Side-chain changes in a minibinder against adenosylcobinamide kinase

The target is bacterial adenosylcobinamide kinase.

Target sequence: MTKRTILLIGGARSGKSNYAEALARETGDDVLFVATAEAGDDEMKRRIEVHKKARPAHWHTLETSCGVGGCIAEDKRIYDVVVLDCITPLTTNVLCKHMAVDGDDVSETAVENDVKVKINSIIEAMRQSSATYIIVSNEVGEGIIPLGASTRIYRDVLGRANQMLANACDEVYLMVAGIPLRIKPQ

Starting binder sequence: EYKVIGTVEANGKTYEIWAPAPQENIKMAKAERIGDYVLFTLLVKNEDGEWDEVEKLVPASFIKQ

Structure prediction before any mutation:
């Protein structure tokens, strides 16, 4: 089986997570599911629990919102598929940490550099692996922005992360109403 | 099975956008290059059988890669 590197980009209700899970099931039995979402309120806790129960029980789950590439590298198991759902919480957590220190004076360059390090770590883990990678991210301008976050910095940094991943992945899909639109490769 | 539902011009080249076939619930009305972005105008069939217009702005670099 030839490994695939796949980026799925869509809005909150685009079906991107469901499609990622379906594709992983079709690809192999040994799946590492990397869950980056963190519960910030009761509605998010409910969504996380519903998604968790819908996944096959035999999949390994790694729950982390930061240090994803490092955590994957520390896991010595060999997987058929790695599903990373989603890039968005990784970027918002970095932004939130910088805002906690700098407040309204937060530097876009500092946030961007920190996110780049984390995205590059994921790309390196992907390149070093024999597993198929399925990476889920939000469209820029979609998704939930944390209270107090700079909207401009969030959008620019997520956009940069998505561009880096789109360049590194062999396949890119835009998810619309549950329908995968393949935009890379040609 | 995928089929072409539209095309996009980027940097003097024509790129195809593919969707699963048969596809009755989404159509591409147009795609326009706007600077470093492509604006997709899509028609998506809702639960009532009516077509909703949906716009998606995507960096052109996603398509070229």
């Amino acid at each position: 089986m030839t490994k695939r590197t796949i980026l799925l980009i869509g809005g909150a209700r685009s079906g991107k997570s469901n499609y990622a899970e379906a594709l992983a099931r079709e690809t192999g039995d040994d799946v590492l599911f990397v869950a980056t979402a963190e519960a910030g309120d009761d509605e998010m806790k409910r969504r996380i629990e519903v998604h968790k129960k819908a996944r096959p029980a035999h999949w390994h789950t790694l729950e982390t919102s930061c240090g994803v590439g490092g955590c994957i590298a520390e896991d010595k198991r060999i997987y058929d598929v790695v599903v990373l759902d989603c890039i968005t919480p990784l970027t918002t957590n970095v932004l939130c940490k910088h805002m906690a220190v700098d407040g309204d004076d937060v530097s876009e360059t500092a946030v961007e550099n920190d996110v780049k390090v984390k995205i590059n770590s994921i790309i390196e883990a992907m390149r070093q692996s024999s597993a198929t990678y399925i990476i889920v991210s939000n469209e820029v301008g979609e998704g939930i922005i944390p209270l107090g976050a700079s909207t401009r910095i969030y959008r620019d940094v997520l956009g940069r992360a998505n561009q880096m991943l789109a360049n590194a992945c062999d396949e890119v899909y835009l998810m619309v109403a549950g329908i995968p639109l393949r935009i890379k490769p040609q | 099975e995928y089929k072409v539902i539209g095309t996009v011009e980027a940097n003097g080249k024509t790129y195809e956008i593919w969707a699963p076939a048969p596809q009755e619930n989404i159509k591409m009305a147009k795609a326009e290059r706007i600077g470093d972005y492509v604006l997709f105008t899509l028609l998506v069939k809702n639960e009532d059988g009516e077509w909703d217009e949906v716009e998606k702005l995507v960096p052109a670099s996603f398509i070229k890669q």

All structures and outcomes described here are predictions from a structural model, plausible but unconfirmed by experiment.

Round 1 gives the binder glutamine in place of Leu42 and leucine in place of Val44, both in the fourth strand. Leu42 rests against the target's Val176 and Leu181, while Val44 only grazes its Val176 and Ala177. The variant scores far below the starting design, which remains the current lead. No reliable bound arrangement emerges. A polar amide probably suits this greasy patch poorly, though the extra bulk at position 44 may also matter.

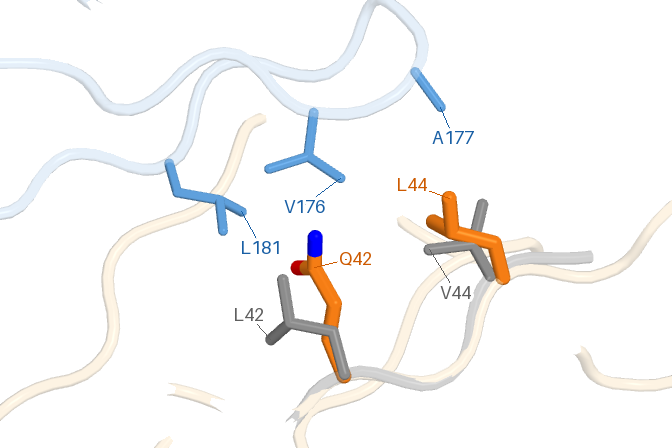
Glutamine in place of Leu42 and leucine in place of Val44, overlaid on the earlier pose near target Val176, Ala177 and Leu181, with old side chains gray, new ones orange and target residues blue. Each close-up shows one of several predicted models, with close polar atoms joined by dashes; a bond that most other predictions lack is treated as absent in the text.

Round 2 puts asparagine in place of Glu16, in the second strand, and leucine in place of Phe62, in a loop. Glu16 makes a backbone hydrogen bond to target Gln186, and Phe62 lies against target Ile9, Asn162, Gln163, Ala166 and Ile183. This pair scores far above the start and becomes the current lead. Asn16 keeps the backbone bond, and Leu62 touches only target Ile9 and Asn162. Elsewhere, binder Ile17 trades target Ile183 for Leu181, while binder Trp18 and Val58 reach target Gln186 and Leu174, respectively. A smaller hydrophobic group at 62 may let the binder settle better, but the two changes share the credit.

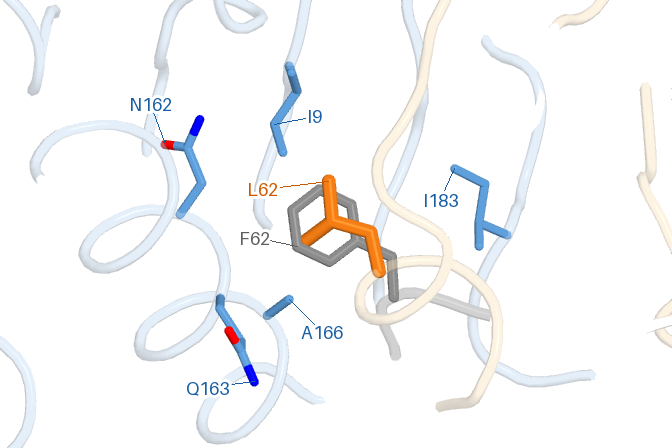
Leucine in place of Phe62, beside target Ile9, Asn162, Gln163, Ala166 and Ile183.

Round 3 tries isoleucine in place of Tyr15, a second-strand residue that leans on target Gln186, and arginine in place of Lys64, a loop residue with no lasting target contact. The result scores below the current lead and is set aside. Ile15 still meets Gln186, and Arg64 brushes target Asn167, Ile183 and Lys184, but binder Ile63 loses touch with target Ile183. That lost hydrophobic contact may contribute, and either change could be responsible.

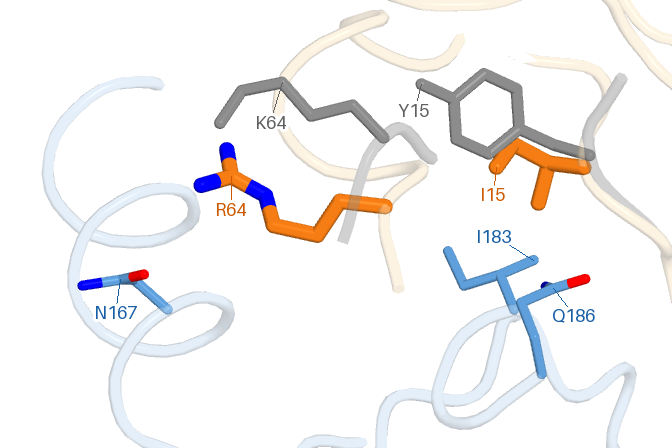
Isoleucine in place of Tyr15 and arginine in place of Lys64, with target Asn167, Ile183 and Gln186.

Round 4 combines glutamine in place of Tyr2 with lysine in place of Leu42. From the first strand, Tyr2 contacts target Tyr173 and Arg182, while Leu42 covers target Val176 and Leu181. The combination scores far below the current lead and is dropped. The model cannot place this binder with confidence. As in round 1, a polar group faces a hydrophobic patch from position 42, a likely cost, although losing the ring at position 2 could add to it.

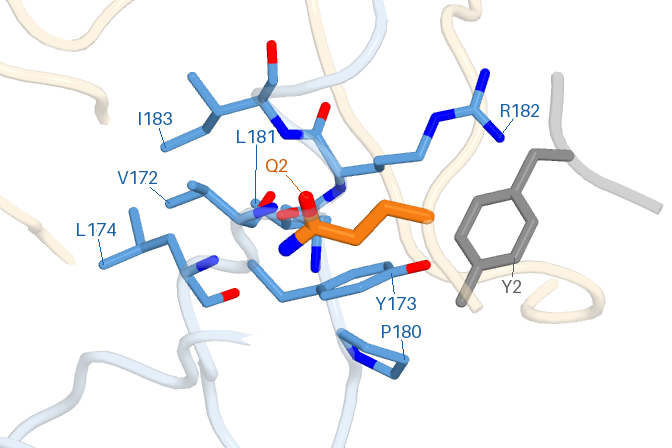
Glutamine in place of Tyr2, overlaid on the earlier pose near target Tyr173, Pro180 and Arg182.

Round 5 makes a single change, glutamate in place of Lys64, which has no steady partner on the target. The variant scores above the current lead and replaces it. Glu64 finds no steady partner either, though binder Ile17 regains target Ile183. Direct contacts at 64 do not explain the gain. One possibility is that negative charge suits the neighborhood of target Lys184, since charges interact without touching.

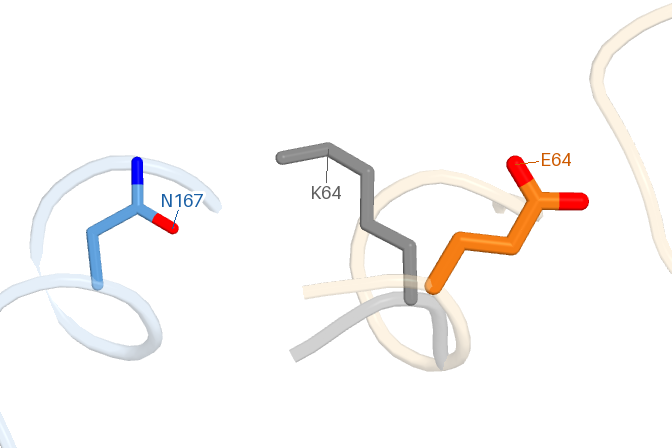
Glutamate in place of Lys64, near target Asn167.

Round 6 brings leucine in place of Glu55, in the fifth strand, and arginine in place of Leu62. Glu55 makes no consistent target contact, whereas Leu62 sits against target Ile9. Scoring far below the current lead, the pair is discarded. No dependable complex is predicted. A long, charged arginine is probably a poor neighbor for Ile9, but its effect cannot be separated from that of Leu55.

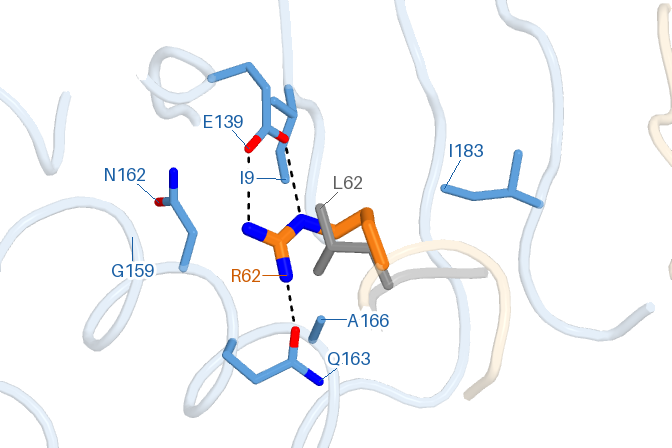
Arginine in place of Leu62, among target Ile9, Asn162, Gln163 and Ile183.

Round 7 uses glutamine in place of Tyr15 and tyrosine in place of Lys56. Tyr15 touches target Gln186. Lys56, in the fifth strand, lies along target Glu139 and Val176 and forms a salt bridge with the glutamate. This design scores far below the current lead, which stands. Gln15 touches and hydrogen-bonds to Gln186, and Tyr56 keeps the lysine's neighbors, but the salt bridge disappears, as does binder Ile17's contact with target Ile183. Losing the charge pair is a plausible cause, since a neutral ring cannot supply it.

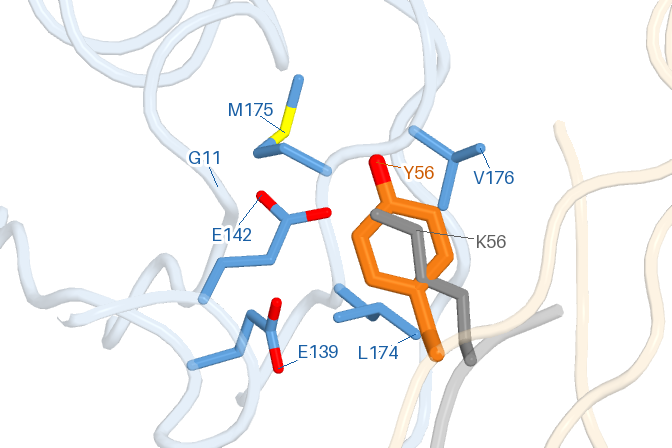
Tyrosine in place of Lys56, near target Glu139, Leu174 and Val176.

Round 8 sets leucine in place of Tyr2, which contacts target Tyr173 and Arg182, and valine in place of Lys56, which pairs with target Glu139 and touches Val176. The variant scores below the current lead and is not kept. Leu2 holds only Arg182, and Val56 meets target Leu174 instead of the lysine's partners. Binder Pro59 picks up target Val140, and binder Ile63 gains a backbone hydrogen bond to target Gln186. These additions apparently do not make up for losing the ring, the salt bridge or both.

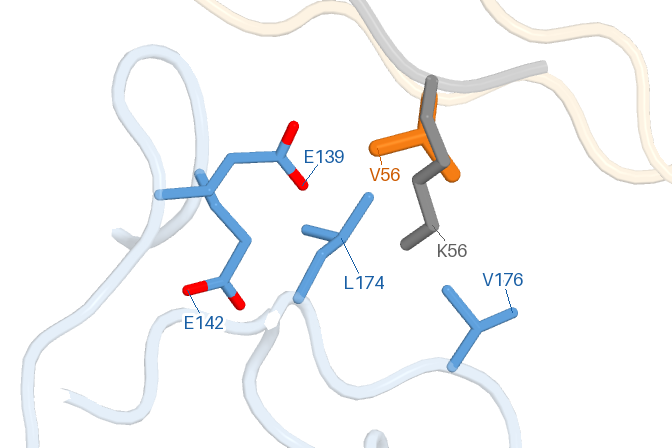
Valine in place of Lys56, near target Glu139, Leu174 and Val176.

Round 9 tests phenylalanine in place of Tyr15 and serine in place of Gln65, at the binder's tail. Tyr15 rests on target Gln186, and Gln65 on target Ala166 and Lys184. The design scores about level with the current lead, so neither change is carried forward. Phe15 keeps its contact, suggesting that the tyrosine hydroxyl matters little. Ser65 touches Ala166 and makes a backbone hydrogen bond to Lys184, and binder Ser61 and Leu62 add backbone bonds to target Gln163. Such bonds may bring little when they merely replace bonds to water.

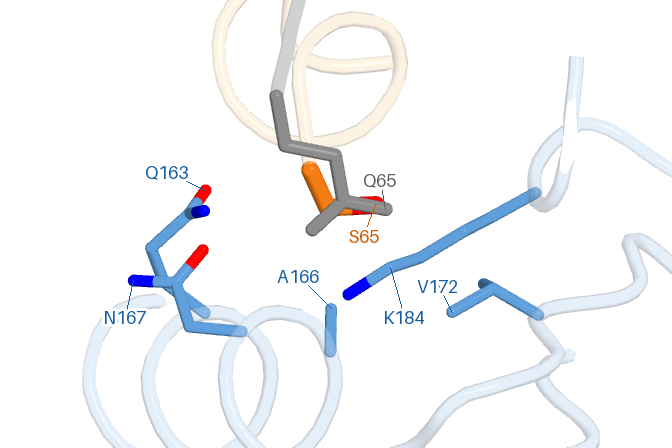
Serine in place of Gln65, with target Gln163, Ala166 and Lys184.

Round 10 introduces serine in place of Glu1 and tryptophan in place of Tyr2. Glu1, at the tip of the chain, has no stable target contact, while Tyr2 lies against target Tyr173 and Arg182. Together the changes score above the current lead, and both are adopted. Ser1 remains free, Trp2 keeps the tyrosine's partners and adds target Pro180, and binder Ile63 gains a backbone hydrogen bond to target Gln186. The broader ring probably helps by covering more surface, though removing the charge at position 1 may contribute.

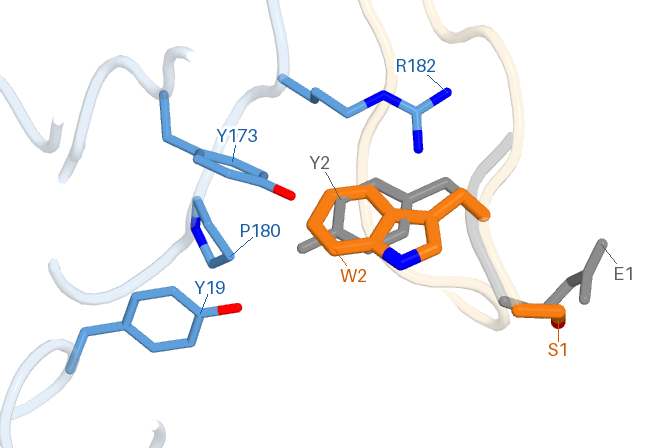
Tryptophan in place of Tyr2 and serine in place of Glu1, with target Tyr19, Tyr173, Pro180 and Arg182.

Round 11 places arginine in place of Ile63, the loop residue now bonded through its backbone to target Gln186. On its own, this change scores far below the current lead and is dropped. Arg63 keeps that bond and touches target Ile183, and binder Phe40 and Lys56 reach target Leu174. However, binder Asn16 and Ser61 lose their hydrogen bonds to target Gln186 and Gln163, respectively. The long, charged side chain seems to disturb the fit beyond its own position.

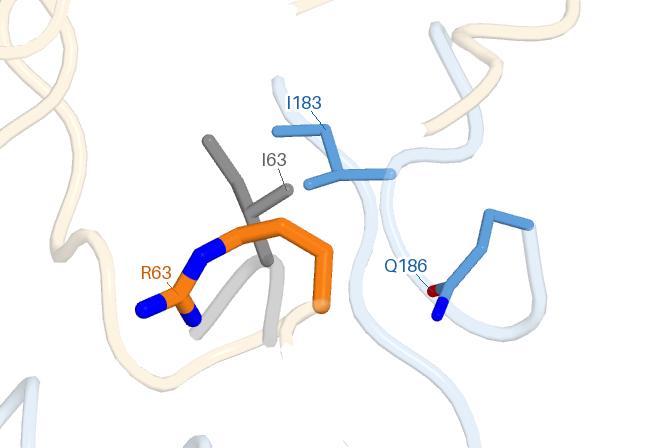
Arginine in place of Ile63, with the earlier binder overlaid on the new pose near target Ile183 and Gln186.

Round 12 has isoleucine in place of Asn16 and asparagine in place of Ile63. Both old residues make backbone hydrogen bonds to target Gln186. The current lead stays, as the swap scores far below it. With no trustworthy pose, there are no contacts to explain why. Side chains can shape the backbone that makes a bond, and this round and the previous one are both consistent with a preference for hydrophobic isoleucine at 63.

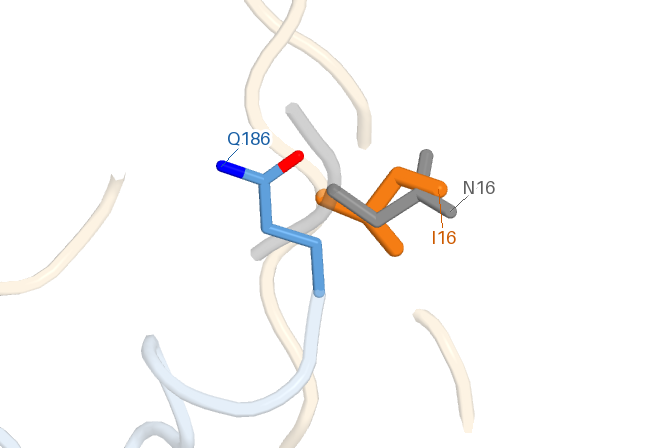
Isoleucine in place of Asn16, beside target Gln186.

Round 13 tries phenylalanine in place of Ile26, which sits in the third strand against target Val176, Ile179 and Leu181. It scores below the current lead, so isoleucine stays. Phe26 touches the same residues, while binder Phe40 gains target Leu174 and binder Val44 gains target Ala177. The contacts alone do not explain the decline; perhaps a flat, bulky ring fits this patch less snugly than a branched chain.

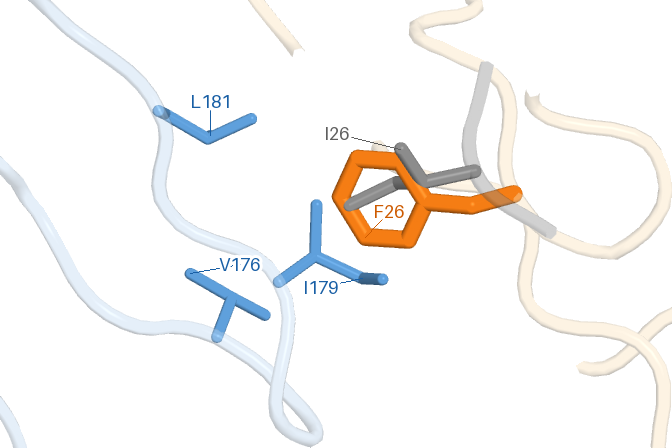
Phenylalanine in place of Ile26, against target Val176, Ile179 and Leu181.

Round 14 puts lysine in place of Leu62, the loop's contact with target Ile9. The variant scores far below the current lead and is set aside. Lys62 touches target Ile9 and Asn162, and binder Asn16 adds a hydrogen bond to the backbone of target Gln186. Because the change comes alone, the loss belongs to position 62, probably reflecting the cost of shielding a charge from water beside a hydrophobic residue.

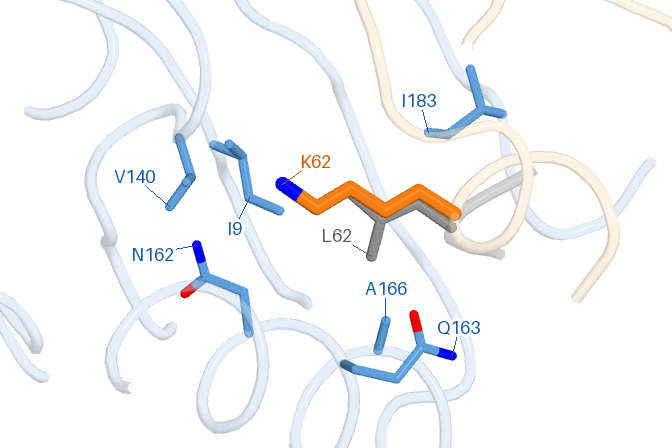
Lysine in place of Leu62, among target Ile9, Asn162, Gln163 and Ala166.

Round 15 pairs valine in place of Ile26 with aspartate in place of Leu62. Ile26 spans target Val176, Ile179 and Leu181, and Leu62 meets target Ile9. This pair scores far below the current lead and is not kept. The shorter Val26 reaches only Ile179, and Asp62 merely skims its surroundings. Some contacts appear, including a hydrogen bond from binder Gln65 to the backbone of target Asn167, but binder Trp18 and Ile63 lose their bonds to target Gln186, and binder Ser61 its bond to target Gln163. Thinner packing at 26 and charge at 62 could both be at fault.

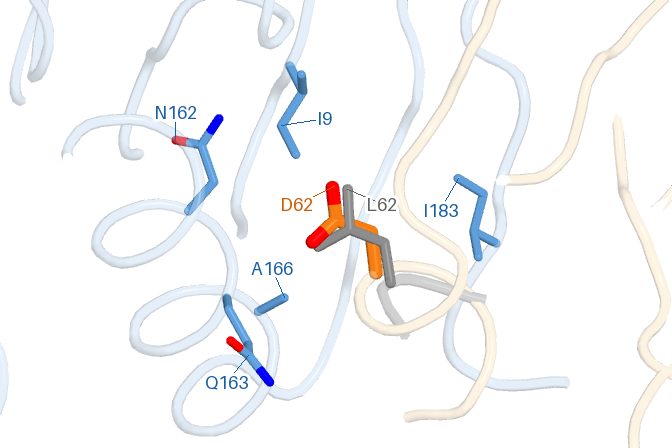
Aspartate in place of Leu62, near target Ile9, Asn162, Gln163, Ala166 and Ile183.

The best design overall comes from round 10. It carries Ser1, Trp2, Asn16, Leu62 and Glu64, scores far above the start and has a confidently predicted interface.

Final binder sequence: SWKVIGTVEANGKTYNIWAPAPQENIKMAKAERIGDYVLFTLLVKNEDGEWDEVEKLVPASLIEQ

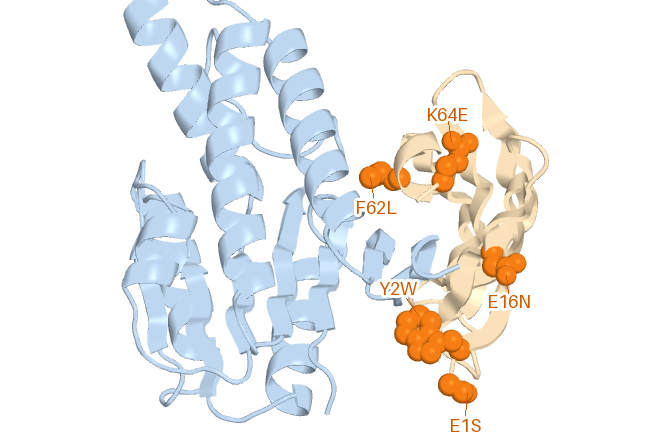
The whole final complex, with the target pale blue, the binder pale orange and side chains that differ from the start as orange spheres.

The predictions favor a binder that covers the target's Val176, Ile179 and Leu181 with branched hydrophobic side chains, namely isoleucine at 26 and leucine at 42. They also favor a broad aromatic ring at binder position 2 against target Tyr173, Pro180 and Arg182, lysine at 56 opposite target Glu139, and leucine at 62 against target Ile9. The evidence for positions 2, 42 and 56 comes only from paired changes. The binder's second strand supports these contacts, with Trp18 bonded backbone to backbone with target Arg182, Ile17 on target Ile183, and Tyr15 and Asn16 at target Gln186. In the binder's tail, isoleucine is preferred at 63 and glutamate at 64.

The predictions argue against charge at binder position 62, arginine at 63 and phenylalanine at 26, and less directly against polar residues at 42, a shorter side chain at 26 or an uncharged one at 56. Extra contacts alone do not improve predicted binding here; the shape and charge of each side chain need to suit the surface it faces.